# Mutating a helical minibinder against an SH3b domain

The surface this minibinder covered was a serine-rich loop and the neighbouring strands of an SH3b domain-containing protein from Desulfobacterales, a patch that also held a phenylalanine, a tryptophan and several lysines. All structures and binding effects described here were inferred by computation, not observed in an experiment.

Target sequence: MLIFSITALYHFYETTHGTQAVILDREVSVRSGFDDSSTELFVLHAGTRVAVEKKSKDFLKICFSDDKIGWIKAKEAGLI

Starting binder, 83 residues: NSMEIIKREIEETVKEIIRVVKRLGGSEEVLKKIRETVEKYRGNLKKMLIRLNGILNEFQKEKPSKEVIMLLLRVMDLAADLD

This is the structural model for those sequences.
Amino acid sequence: MLIFSITALYHFYETTHGTQAVILDREVSVRSGFDDSSTELFVLHAGTRVAVEKKSKDFLKICFSDDKIGWIKAKEAGLI
Amino acid sequence: NSMEIIKREIEETVKEIIRVVKRLGGSEEVLKKIRETVEKYRGNLKKMLIRLNGILNEFQKEKPSKEVIMLLLRVMDLAADLD
């Protein structure tokens, strides 16, 4: 009956083949830009696993879910 | 010619920013600031994009609309591509 979990299979594939990171800091603001004054879109906590969509110098664009995407400082996460 | 493609995408993104800001009731002061930023930073596209992101962020600080969030993220995508 679980022949359908295409989303779960894709996530498993991404987990093993795509770039991933783990949030290191206790609380990390995921923002719309690079500036600390940029809008906080959501918050992630230490231990949360995220996909890394793009890297730019000191920042990572991360994806937690389809609607949870934004920028964090690279030092706030550890690449797996 | 990937630089030409990126420049074209920046131009289209600026047009879309202006369109969305107008639709959401942005003042002429905000629109003027956008246009002045584009002109001032014509020689430094990454800085232009970062400044445009800042303007758009100030336009809707609290609970930005989905359209504004998508524009903010797109602007930073383009800025990252210039690294």
């Amino acid at each position: 009956m679980l022949i359908f979990s295409i989303t779960a299979l894709y996530h498993f594939y991404e987990t093993t083949h795509g770039t991933q990171a783990v949030i290191l800091d206790r609380e990390v603001s995921v923002r719309s830009g690079f500036d600390d004054s940029s809008t906080e879109l959501f918050v992630l906590h230490a231990g949360t696993r995220v996909a890394v969509e793009k890297k730019s110098k000191d920042f990572l664009k991360i994806c937690f879910s389809d609607d949870k995407i934004g920028w964090i400082k690279a030092k706030e996460a550890g690449l797996i | 010619n990937s630089m030409e493609i990126i420049k074209r995408e920046i131009e289209e993104t600026v047009k879309e920013i202006i369109r969305v800001v107008k639709r959401l009731g942005g003042s002429e002061e905000v629109l003027k600031k956008i246009r002045e930023t584009v002109e001032k930073y014509r020689g430094n596209l990454k800085k232009m994009l970062i400044r445009l992101n800042g303007i758009l962020n100030e336009f809707q600080k609290e609970k930005p609309s989905k359209e504004v969030i998508m524009l903010l993220l797109r602007v930073m995508d383009l800025a990252a591509d210039l690294d």

Binder helix 3 lay along the target loop from S32 to T39, while helix 4 crossed target L41, F34 and W71 and reached target K54 and K61. Each variant carried one mutation and was compared with the baseline, meaning the best design up to that point.

## The aromatic patch and the serine-rich loop

The M76G variant was set against the baseline, and its predicted binding was judged worse. Binder M76, in helix 4, had rested against target F34 and W71. With glycine, the binder could not be placed reliably. Glycine offers no side chain to cover those rings and also favors helices poorly, so either effect may have contributed.

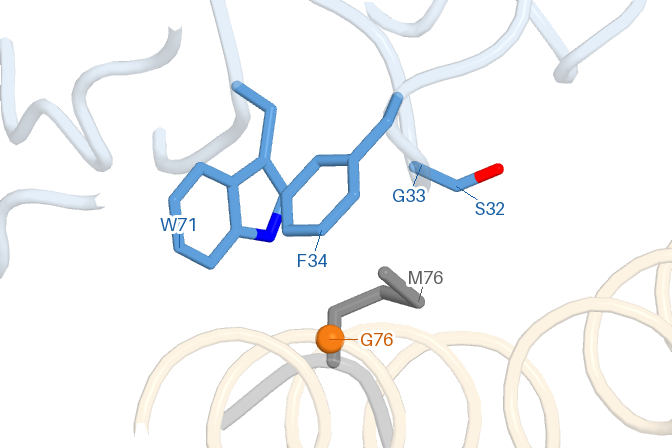
M76G beside target S32, G33, F34 and W71, with the old side chain in gray, the new residue in orange and target residues in blue. These views use one predicted model apiece and draw its polar contacts as dashes; the discussion ignores those that don't recur across predictions.

Once P64Q was introduced, the design became a weaker binder in the prediction. P64, in a binder loop, had leaned on target T39, whereas glutamine found no lasting partner. Proline's ring may have supplied both a small contact surface and some stiffness for the loop.

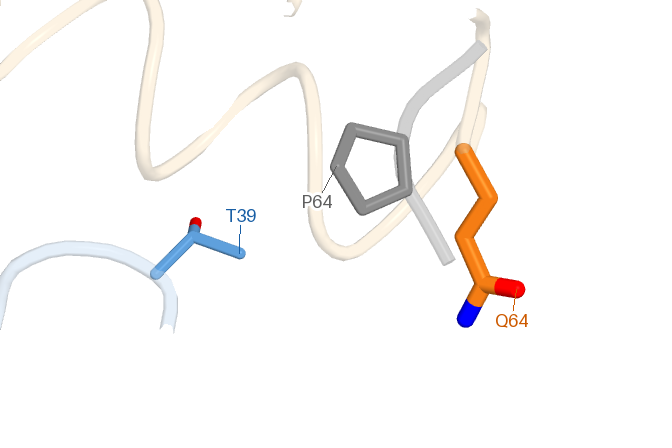
P64Q with target T39.

For A80K, binding was expected to be much weaker than the baseline's. Binder A80, in helix 4, had sat against target K54 and W71, and the variant gave no trustworthy bound arrangement. A long, positive side chain next to a target lysine plausibly brought both crowding and repulsion.

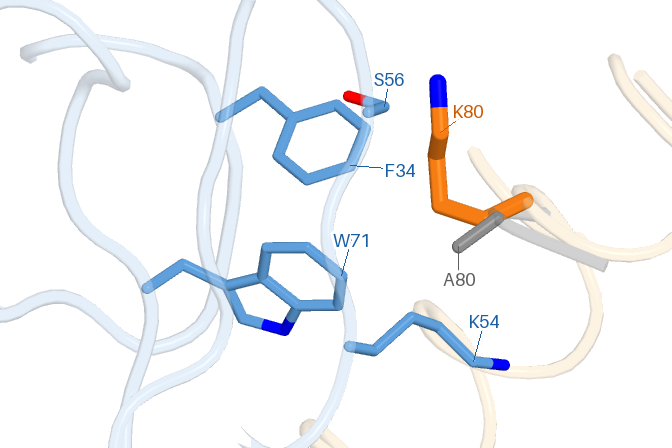
A80K near target F34, K54, S56 and W71.

N57D was judged far better in predicted binding and became the baseline. In helix 3, asparagine had hydrogen-bonded to the side chain and backbone of target T39. Aspartate kept both bonds, added one to target S32 and settled against target S38. Elsewhere, binder K61 gained a hydrogen bond to the backbone of target S37, while binder P64 left target T39. A carboxylate accepts hydrogen bonds through both oxygens, which probably suited a loop rich in hydroxyls and backbone amides.

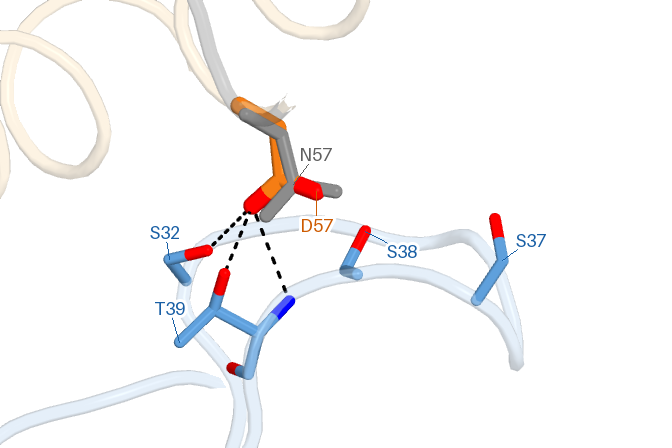
N57D among target S32, S37, S38 and T39.

## The hydrophobic face of helix 4

With L73I in place, the design was predicted to bind much more weakly. Binder L73 had only grazed target R31, S32, L41, I69, G70 and W71, and isoleucine's contacts were similarly faint. Binder D77 gained a backbone hydrogen bond with target K54 but stopped packing against target K61. These shifts did not readily explain so large a loss.

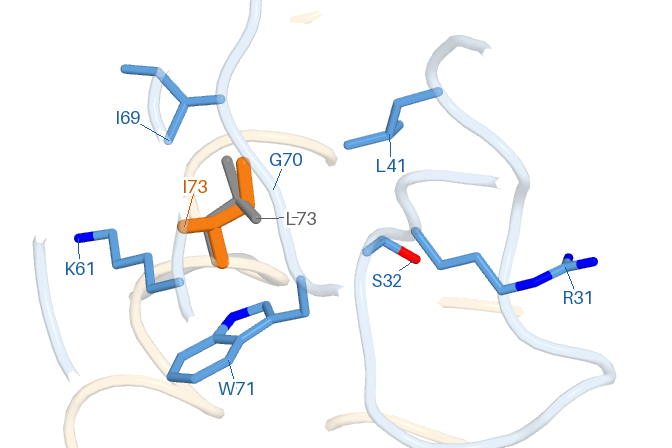
L73I with target R31, S32, L41, K61, I69, G70 and W71.

For I69L, expected binding fell far below the baseline's. Both residues at this binder position rested on target L41, so the contacts offered no explanation. Isoleucine and leucine have the same size but branch at different carbons, and the fit may have depended on that shape.

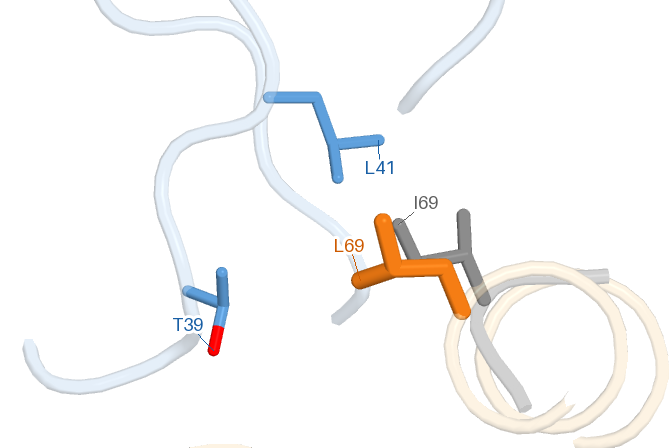
I69L next to target T39 and L41.

M76L was judged better than the baseline in modelled binding and was carried forward. Leucine kept methionine's contacts with target F34 and W71 and added target G33. Binder I50 also came to rest on target F34, and binder L73 on target S32, although binder D57 lost its hydrogen bond to that serine. The shorter, less flexible leucine may have let both helices seat more snugly while still covering the rings, as glycine could not.

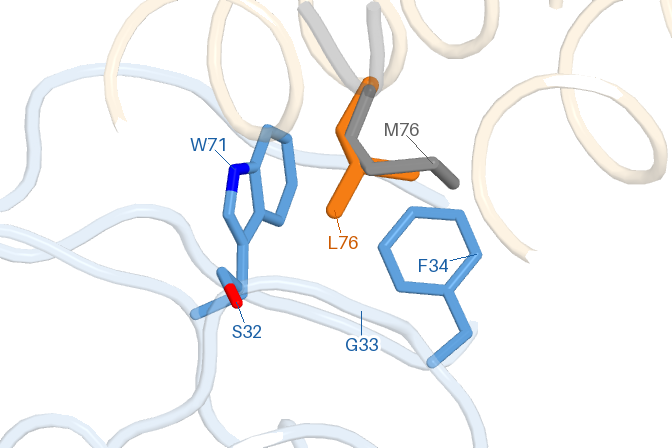
M76L against target S32, G33, F34 and W71.

Once A80V was introduced, predicted binding was neither tighter nor weaker, so alanine stayed. In this baseline, binder A80 packed only against target K54. Valine reached target S56 and W71 as well, but binder D83 lost its hydrogen bond to target S56. The gain and the loss may have cancelled.

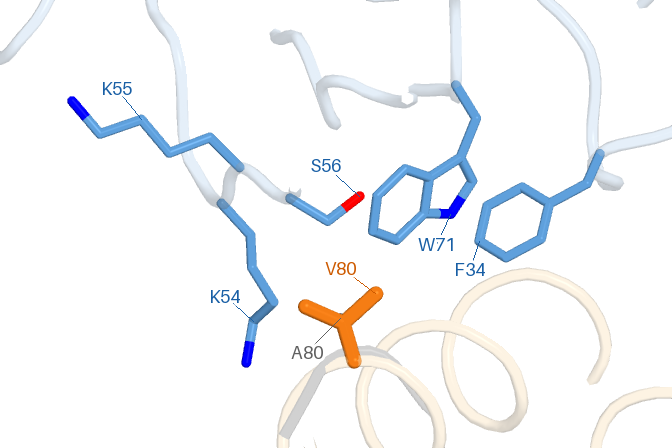
A80V with target F34, K54, K55, S56 and W71.

## Helix 1, behind the interface

For V14I, binding was expected to be much weaker than the baseline's. Binder V14 had no persistent contact with the target, and the variant could not be positioned on it with confidence. No direct contact accounted for this, though the extra carbon might have disturbed the packing between the binder's own helices.

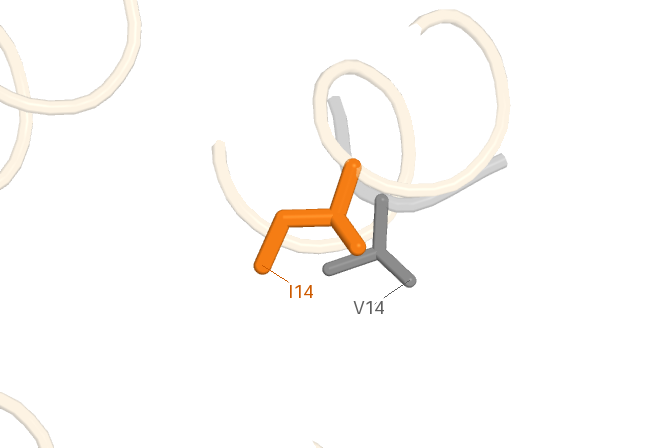
V14I with the variant laid onto the earlier design's pose, and no target residue near enough to draw.

## Helix 4 around target F34 and W71

The A79Y variant was compared with the baseline, and its predicted binding was judged better, so it joined N57D and M76L. Binder A79 had made no stable contact with the target, while tyrosine reached target F34. Binder A80 lost its packing against target K54, a cost that the new contact between aromatic residues apparently outweighed.

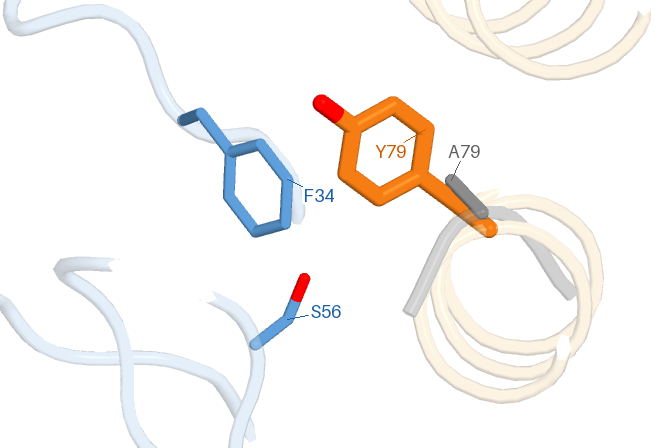
A79Y beside target F34 and S56.

With L76V, the design became a far weaker binder in the model. Valine still met target F34 and W71 but lost leucine's contact with target G33. New packing of binder N53 on target F34 and binder A80 on target W71 did not compensate. Taken with glycine, methionine and leucine, this suggested a need for a hydrophobic residue with enough reach and a liking for helices.

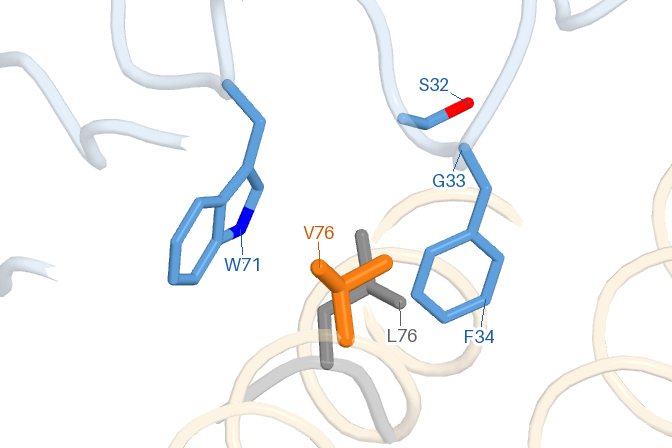
L76V near target S32, G33, F34 and W71.

For A80M, expected binding was far below the baseline's. Binder A80 by now only brushed the target. Methionine pressed against target F34, S56 and W71, and the hydrogen bond from binder D83 to target S56 disappeared. Valine had lost that bond too without a net penalty, so the loss alone was an unlikely cause. Since lysine also fared badly, limited room for long side chains seemed more plausible.

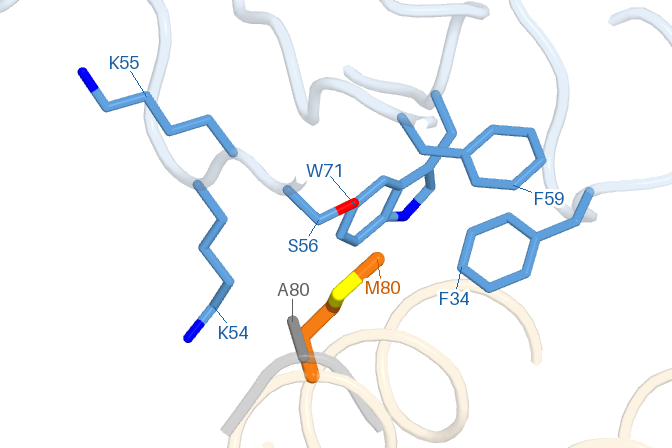
A80M among target F34, K54, K55, S56, F59 and W71.

## Helix 3 along the target loop

D57A was judged far worse than the baseline in predicted binding. Alanine still touched target S38 but lost both of aspartate's hydrogen bonds to target T39. Binder N53 and K61 also lost their bonds to the target backbone, at S32 and S37 respectively, and binder D77 stopped packing against target K61. Binder N53 switched to the side chain of target S32 and leaned on target S38, while binder I50 met target D35. Aspartate therefore seemed to hold a wider polar network in register.

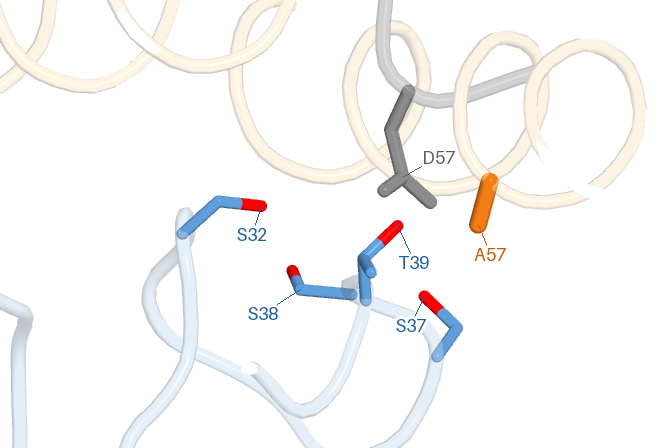
D57A with target S32, S37, S38 and T39.

Once N53Q was introduced, computed binding became much weaker. Binder N53 had hydrogen-bonded to the backbone of target S32, and with glutamine no dependable complex emerged. The amide was the same but sat one carbon farther out, which suggested that the bond depended on precise reach.

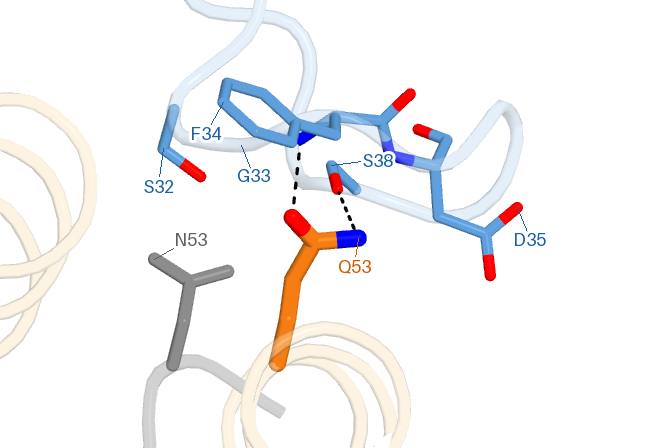
N53Q beside target S32, G33, F34, D35 and S38.

For D57M, binding was expected to be much weaker than the baseline's. Binder D57 had bonded to target T39 and rested on target S38, while the variant's placement was too uncertain to assign contacts. Like alanine, methionine could not replace those hydrogen bonds, which was probably the shared problem.

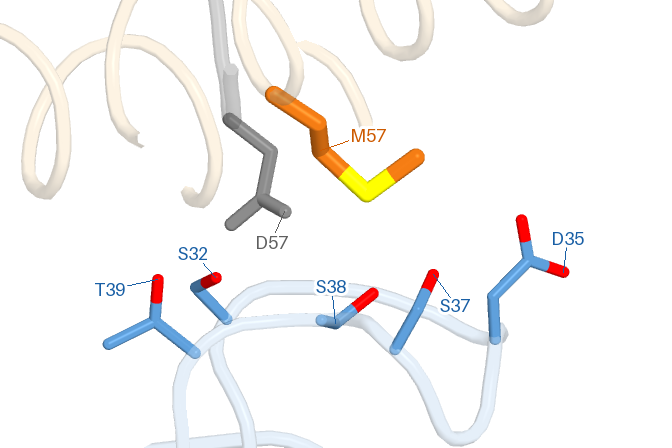
D57M near target S32, D35, S37, S38 and T39.

N53L was judged far worse than the baseline in modelled binding. Leucine gave up the hydrogen bond to the backbone of target S32 and only skimmed target S32, G33 and F34. Binder L76 gained packing on target S32, and binder A80 on target W71, without rescuing it. Leucine is close to asparagine in shape, so together with N53Q this implied that both polarity and length mattered.

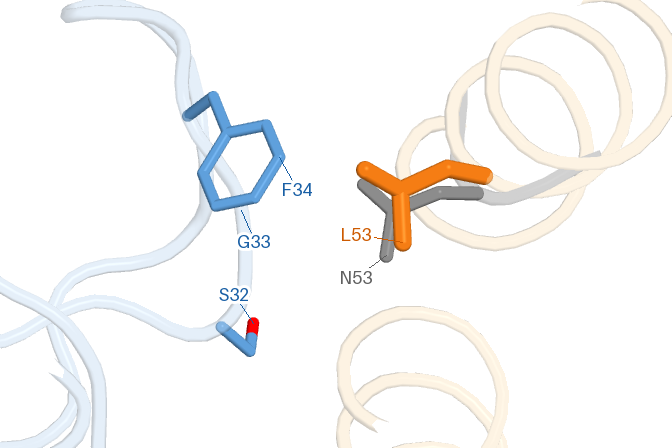
N53L with target S32, G33 and F34.

## The interface as a whole

The best design carried N57D, M76L and A79Y. It was predicted to bind far better than the starting binder, and its interface was modelled with confidence.

Final sequence: NSMEIIKREIEETVKEIIRVVKRLGGSEEVLKKIRETVEKYRGNLKKMLIRLNGILDEFQKEKPSKEVIMLLLRVLDLYADLD

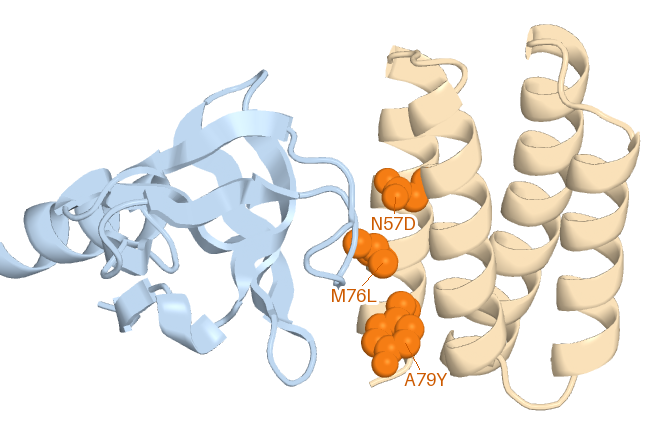
The whole final complex, with the target in pale blue, the binder in pale orange and the side chains that differ from the start as orange spheres.

Along the target's serine-rich loop, the predictions favored short polar side chains on binder helix 3: asparagine at 53 for the backbone of target S32, and aspartate at 57 for target T39. Over target F34 and W71 they favored fitted hydrophobic cover, with leucine at binder 76, tyrosine at 79 and a small residue, alanine or valine, at 80. Binder D77 and D81 formed salt bridges with target K61 and K54 respectively, and binder D83 hydrogen-bonded to target S56, though none of these positions was varied.

The predictions disfavored nonpolar residues at binder 53 and 57, a longer amide at 53, glycine or valine at 76, long side chains at 80 and, in the starting design, glutamine for P64. They also favored keeping binder V14, I69 and L73, where even conservative swaps carried large predicted losses.